Researcher: The target is a high-potential iron-sulfur protein from Bacteriovoracales, or possibly one domain of it: MDRRKFFMSGALGLASLVGARSVLANECKVGAEPAGKKVAKNKERLDYVVNAADAKSHAKYKAGSTCANCKFYKKAKEEGGYAPCPMLANKYVSNCGWCKSYAAAK

The starting binder is this nanobody: EVQLVESGGGLVQAGGSLRLSCAASGSISKFEALGWYRQAPGKQRVVVASIISGGITDYSNSVKGRFTISRDNAKNTVYLQMNSLKPEDTAVYYCWLFDDTNGDYWGQGTQVTVSS

Structure prediction before any mutation:
């Protein structure tokens, strides 16, 4: 039995995962908001969304763009999938998020 | 290494105008973002207006249509034209630059007070 079929909800559920809920790479799971930090809210500014899936109809959105790969995302301060973004007053943004000021990190 | 000095703040009546200037000690053309934050008494510092690479500007909803951000790369200066001022615009206004290597650069701030 192929180990990859094992992760596709086969008869054997043993493995590193309880289920296959994380199989789809295009589904980003928004983490819990970090305690004691100011967190940016949906549509607060810059058409910000906590999950980029909600930006798919936005004229400036391009597939694969999230805060996780944005130049403004301060990754060194990331906590629980959130980090400060200076475009949103250094409030914590979800690494699944997106806003219209997105600029791809290199 | 880059130092920022704001000017143009002061006391003004509601409905009036002010123009803030931010003089940088070095080139501003290479920063990823630049703009203006403000901090009202007892509040957190918030973004008012920004310019990112490519010249795209953005404004907070509370100032959109009243404030205009601009830049002059030759003079290494960022401006904020503030029209139709309201008492709720009373704050210390900070010039701000950002690059992805060194993070935020701040000026000392300039007080704007709008009386009703």
């Amino acid at each position: 039995m192929d180990r990859r079929k094992f992760f596709m909800s086969g008869a054997l559920g043993l493995a590193s995962l309880v289920g296959a809920r994380s199989v789809l790479a295009n589904e980003c799971k928004v983490g819990a908001e970090p305690a004691g930090k100011k967190v940016a809210k949906n549509k607060e500014r810059l058409d910000y969304v906590v999950n980029a899936a909600d930006a798919k109809s936005h004229a400036k959105y391009k597939a694969g763009s999230t805060c996780a790969n944005c130049k403004f995302y301060k990754k060194a301060k990331e906590e629980g999938g959130y980090a400060p973004c200076p475009m949103l007053a250094n409030k914590y943004v979800s690494n699944c998020g997106w806003c219209k000021s997105y600029a791809a990190a290199k | 290494e880059v130092q920022l000095v704001e000017s143009g703040g002061g006391l003004v009546q509601a409905g009036g105008s002010l123009r803030l200037s931010c003089a940088a000690s070095g080139s501003i053309s290479k920063f990823e973002a630049l703009g203006w934050y403000r901090q009202a008494p007892g509040k957190q510092r918030v973004v008012v207006a920004s310019i990112i690479s490519g010249g795209i500007t953005d404004y907070s909803n509370s100032v959109k249509g009243r404030f205009t951000i601009s830049r002059d790369n030759a003079k290494n200066t960022v401006y904020l034209q503030m029209n139709s001022l309201k008492p709720e615009d009373t704050a210390v206004y900070y010039c701000w630059l950002f690059d992805d290597t060194n993070g935020d650069y701040w000026g000392q701030g300039t007080q704007v007070t709008v009386s009703s």

Where does it sit?

Modeller: Mostly on loops. Binder Ala33, Ile52, Trp96 and Phe98 cover a hydrophobic patch formed by target Phe72, Pro86 and Met87. Around it, binder Glu32 forms a salt bridge with target Lys71, Asp58 with target Arg45 and Lys100, and Asp104 with target Lys74. Numbering is sequential along each chain, not by an antibody scheme. All structures and shifts in binding are computed rather than measured.

Researcher: What happens with aspartate in place of Glu32 and glutamine in place of Asp104?

Modeller: The variant ranks worse than the start. One change shortens the acid reaching target Lys71, and the other removes the charge facing Lys74. Either could matter, but no reliable pose emerges.

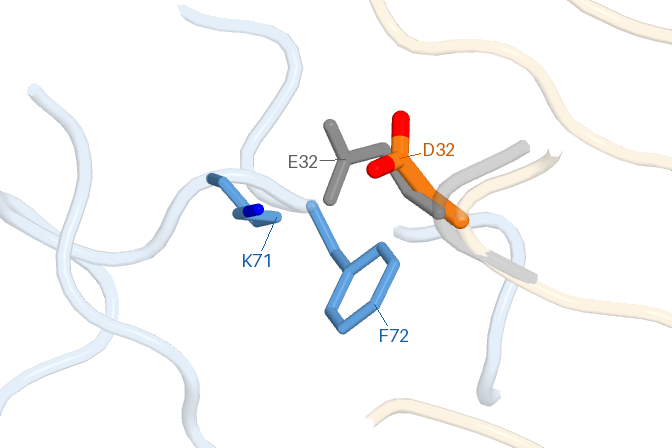
Aspartate in place of Glu32 near target Lys71 and Phe72, with the old side chain gray, the new one orange and target residues blue. Throughout, dashed lines are the polar contacts of just the one model drawn; some don't hold up in repeat predictions, and the text doesn't count them.

Researcher: And phenylalanine in place of Ile56, with isoleucine in place of Thr57?

Modeller: The modelled interface improves, making this the running best. Neither original CDR2 residue makes a consistent contact. Phe56 now lies against target Leu46, Lys100 and Ser101, while Ile57 stays unengaged and binder Asp58 loses its bridge to Lys100. The ring's added packing is a plausible cause, though the changes are not separated.

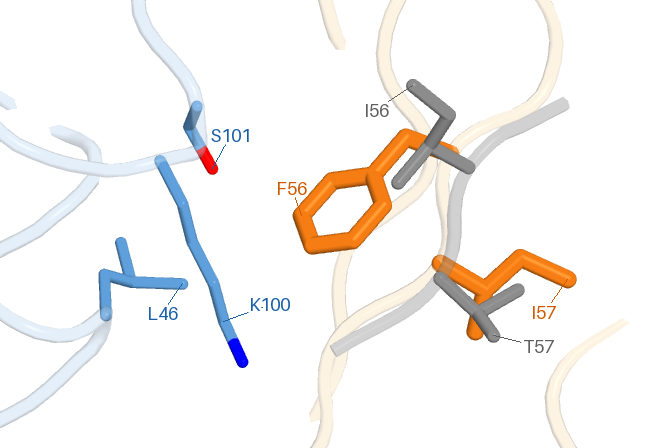
Phenylalanine in place of Ile56 and isoleucine in place of Thr57, with target Leu46, Lys100 and Ser101.

Researcher: What about serine in place of Asp104?

Modeller: It ranks far lower than the running best. Aspartate pairs with target Lys74 and hydrogen-bonds to Asn90. The new pose is uncertain, but neutral serine cannot form that salt bridge, which probably contributes.

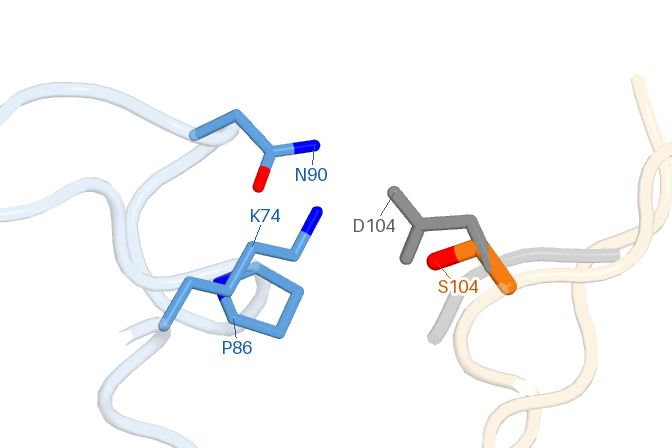
Serine in place of Asp104, laid onto the earlier design's pose, with target Lys74, Pro86 and Asn90.

Researcher: Tryptophan in place of Ser50, together with isoleucine in place of Phe98?

Modeller: That is predicted to impair binding greatly. Ser50 only grazes target Met87, whereas Phe98 rests against target Phe72, Lys74 and Pro86. Tryptophan might crowd the patch, or isoleucine might cover it poorly; without a dependable pose, both are guesses.

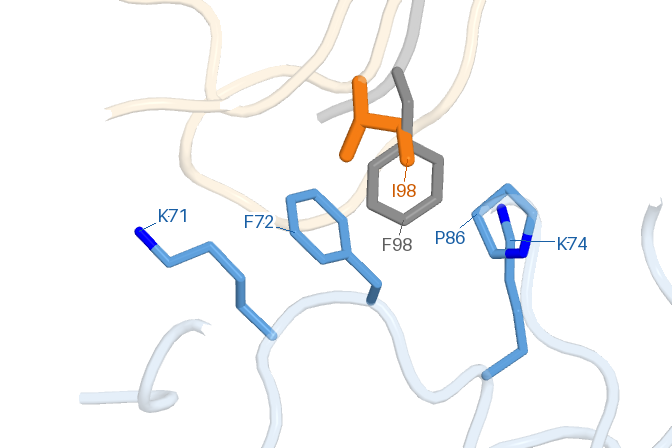
Isoleucine in place of Phe98, with target Lys71, Phe72, Lys74 and Pro86.

Researcher: How does glutamine in place of Ile52 fare?

Modeller: It ranks far better and joins the running best. Isoleucine contacts target Phe72, Met87 and Ser101. Glutamine gives up Met87, keeps the others, and hydrogen-bonds to both the backbone and side chain of Ser101. Its amide seems to suit this polar edge of the hydrophobic patch.

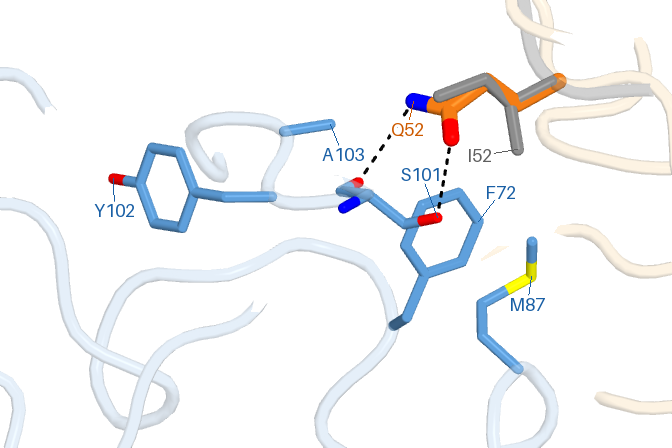
Glutamine in place of Ile52, with target Phe72, Met87 and Ser101.

Researcher: On this background, what about aspartate in place of Glu32 and glutamine in place of Asp104?

Modeller: The pair again ranks worse. Asp32 preserves glutamate's contacts with target Lys71 and Phe72, salt bridge included. Gln104 keeps the hydrogen bond to target Asn90, and binder Tyr37 adds one, but the bridge to target Lys74 disappears. The missing charge is the likelier cause.

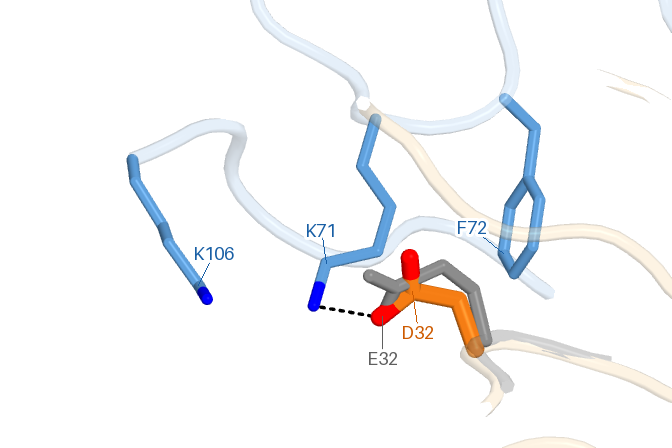
Aspartate in place of Glu32, with target Lys71, Phe72 and Lys106.

Researcher: And leucine in place of Gln52?

Modeller: The modelled interface deteriorates. Leucine touches target Phe72, Met87 and Ser101, as isoleucine does, but its side chain cannot hydrogen-bond. This supports the idea that polar contacts give glutamine its advantage.

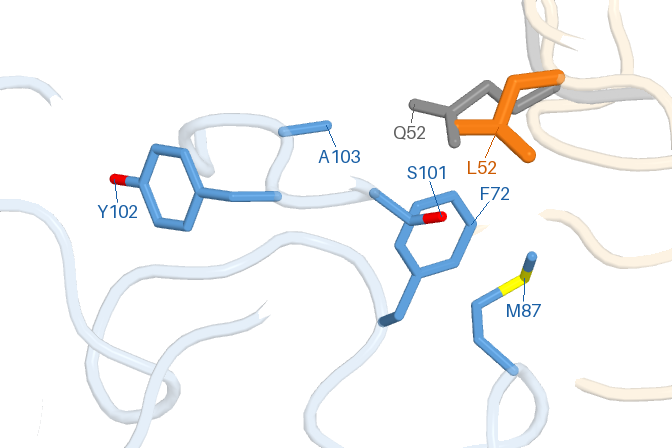
Leucine in place of Gln52, with target Phe72, Met87 and Ser101.

Researcher: What about aspartate in place of Glu32 with glutamine in place of Asn102?

Modeller: The ranking is about level, so neither is kept. Asp32 holds the bridge to target Lys71 but leaves Phe72, and neither amide at binder position 102 engages steadily. Binder Val47 loses target Arg45, and Gln52 loses some contact with target Ser101, at no evident net cost.

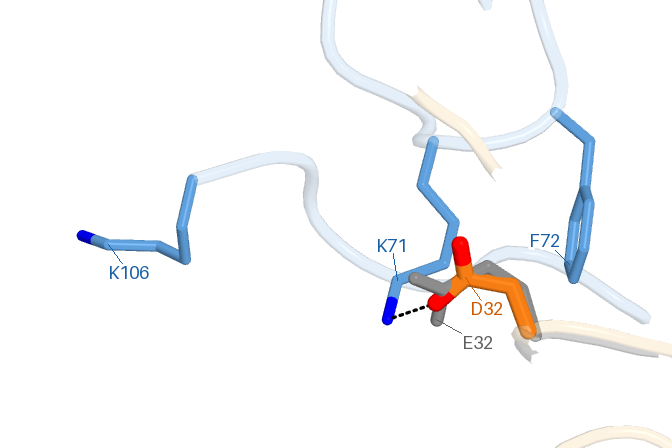
Aspartate in place of Glu32, beside target Lys71, Phe72 and Lys106.

Researcher: Leucine in place of Phe56?

Modeller: Predicted binding is essentially unchanged, and Phe56 stays. In the running best, the ring meets target Leu46 and Lys100; leucine meets Lys100 and Ser101. An aromatic ring appears dispensable here.

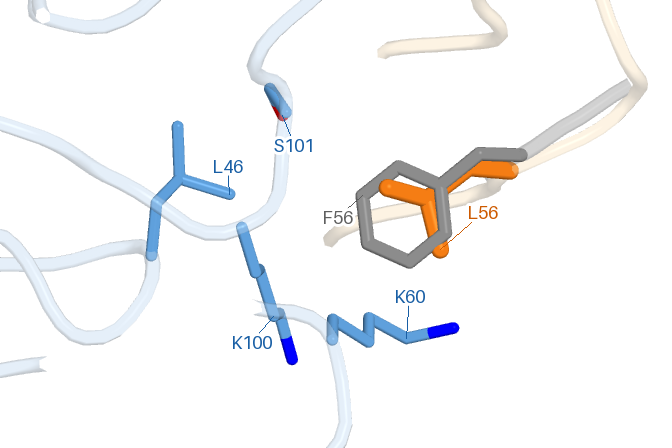
Leucine in place of Phe56, with target Leu46, Lys60, Lys100 and Ser101.

Researcher: What follows from glutamine in place of both Asn102 and Asp104?

Modeller: This variant ranks far worse. Position 102 still finds no lasting partner. Gln104 retains the hydrogen bond to target Asn90 and gains packing against Pro86, but that apparently cannot replace the salt bridge to Lys74.

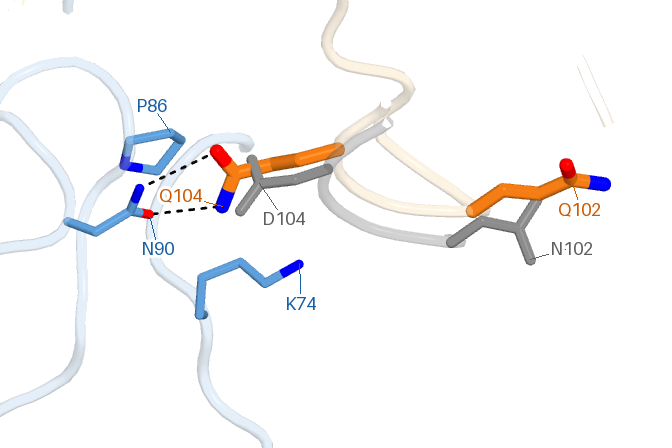
Glutamine in place of both Asp104 and Asn102, with target Lys74, Pro86 and Asn90.

Researcher: And isoleucine in place of Ala33, with tyrosine in place of Asp58?

Modeller: The modelled interface deteriorates sharply. Ala33 sits against target Phe72 and Met87, where a branched side chain may not fit. Asp58 touches target Leu46 and pairs with Arg45 through a charge that tyrosine lacks. The variant cannot be placed reliably, so the blame is unresolved.

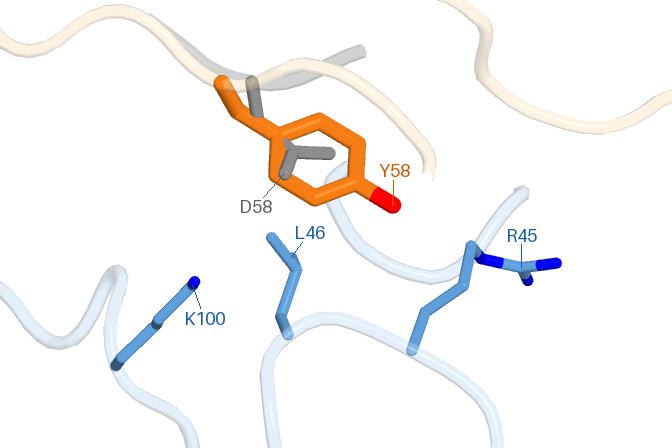
Tyrosine in place of Asp58, with target Arg45, Leu46 and Lys100.

Researcher: What does glutamine in place of Asn102 do alone?

Modeller: It ranks about the same and is not kept. Neither residue holds a target contact. This points to the change at Asp104 as the source of the drop when both positions become glutamine.

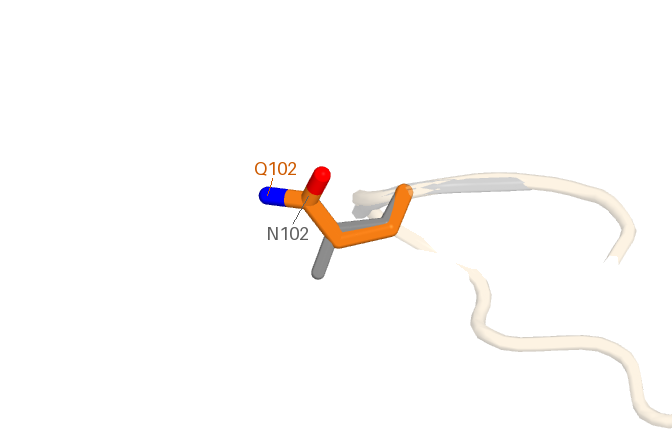
Glutamine in place of Asn102, with no target residue near enough to draw.

Researcher: And glutamine in place of Asn102 with threonine in place of Gly103?

Modeller: Together they are predicted to improve binding, and both enter the running best. Previously unengaged, position 102 now hydrogen-bonds to the backbone of target Lys71 and Tyr73. Thr103, like glycine, has no steady partner, but since glutamine alone is neutral, threonine may restrict CDR3 in a way that positions it. The gain comes despite binder Gln52 losing some contact with target Ser101, binder Asp100 leaving target Lys71, and binder Lys64 approaching the like-charged target Lys100.

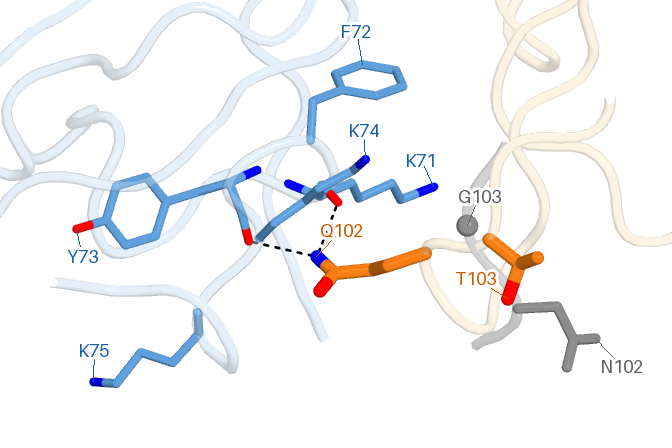
Glutamine in place of Asn102 and threonine in place of Gly103, with the old binder laid onto the new pose, near target Lys71 through Lys75.

Researcher: How about leucine in place of both Phe56 and Phe98?

Modeller: That ranks lower. Position 56 goes from packing against target Lys100 and Ser101 to merely brushing them and Lys60. Leu98 keeps target Phe72 and Pro86 but loses Lys74. Binder Glu32 also leaves target Phe72, and Asp58 trades its bridge to target Arg45 for a hydrogen bond to Ser101. The earlier tolerance of Leu56 casts suspicion on Leu98, although the background differs.

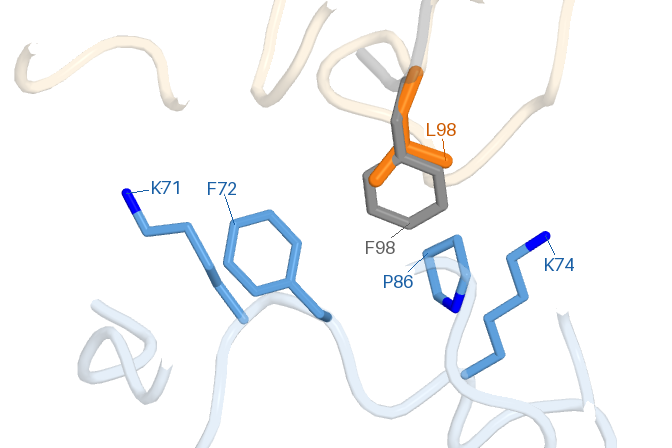
Leucine in place of Phe98, with target Lys71, Phe72, Lys74 and Pro86.

Researcher: Leucine in place of Phe98, with tyrosine in place of Gln102?

Modeller: The variant ranks far lower. It removes both the ring lying against target Phe72, Lys74 and Pro86 and the amide bonding to the target backbone. Either loss could contribute, and no trustworthy pose distinguishes them.

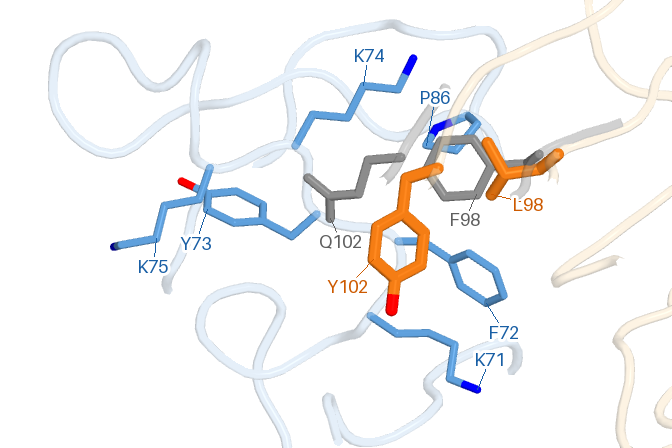
Leucine in place of Phe98 and tyrosine in place of Gln102, with target Lys71 through Lys75 and Pro86.

Researcher: What about phenylalanine in place of Ser50 and serine in place of Gln52?

Modeller: These changes are predicted to impair binding. Phe50 packs against target Leu46 and Met87, where serine only skims Met87, and binder Phe56 regains Leu46. However, Ser52 loses glutamine's contacts with target Phe72 and the Ser101 backbone, and binder Ala33 also leaves Phe72. Serine may be too short at position 52, or the new ring may displace its neighbors.

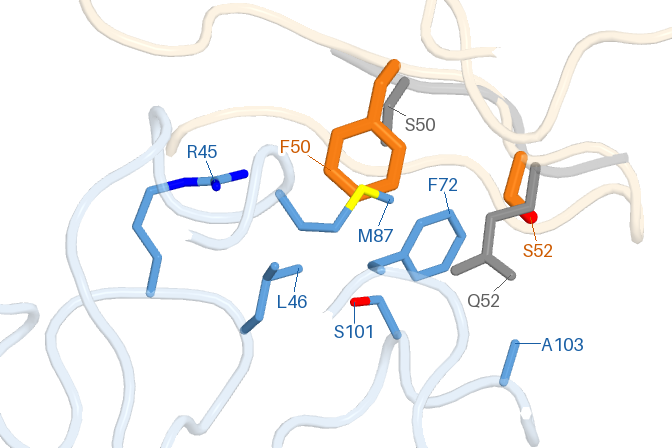
Serine in place of Gln52 and phenylalanine in place of Ser50, with target Leu46, Phe72, Met87 and Ser101.

Researcher: Which design is best overall?

Modeller: The one carrying Gln52, Phe56, Ile57, Gln102 and Thr103. It ranks far better than the start, with a confidently predicted interface: EVQLVESGGGLVQAGGSLRLSCAASGSISKFEALGWYRQAPGKQRVVVASIQSGGFIDYSNSVKGRFTISRDNAKNTVYLQMNSLKPEDTAVYYCWLFDDTQTDYWGQGTQVTVSS

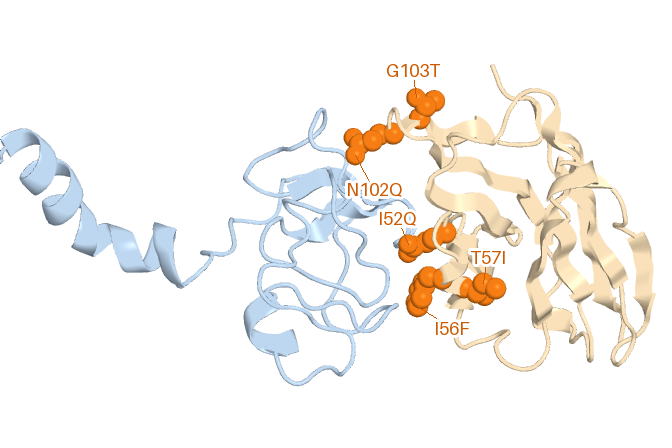
The whole final complex, with the target pale blue, the binder pale orange and side chains that differ from the start as orange spheres.

Researcher: So what does this target want from a binder?

Modeller: The predictions favor a hydrophobic center ringed by acids. Binder Ala33, Trp96 and Phe98 cover target Phe72 and Pro86, with framework Tyr37 and Val47 against target Ala89. Binder Asp104, facing target Lys74, is the best-supported charge. Asp58 pairs with target Arg45, and either acid at position 32 can reach target Lys71.

At the edges, they favor glutamines that bond to the target backbone, at binder position 52 and, alongside Thr103, at 102. Position 56 suits phenylalanine and can tolerate leucine. They argue against neutralizing Asp104 or making position 52 purely hydrophobic. More tentatively, since the evidence comes from paired changes, they disfavor replacing Phe98 or Asp58 and adding bulk at positions 33 or 50.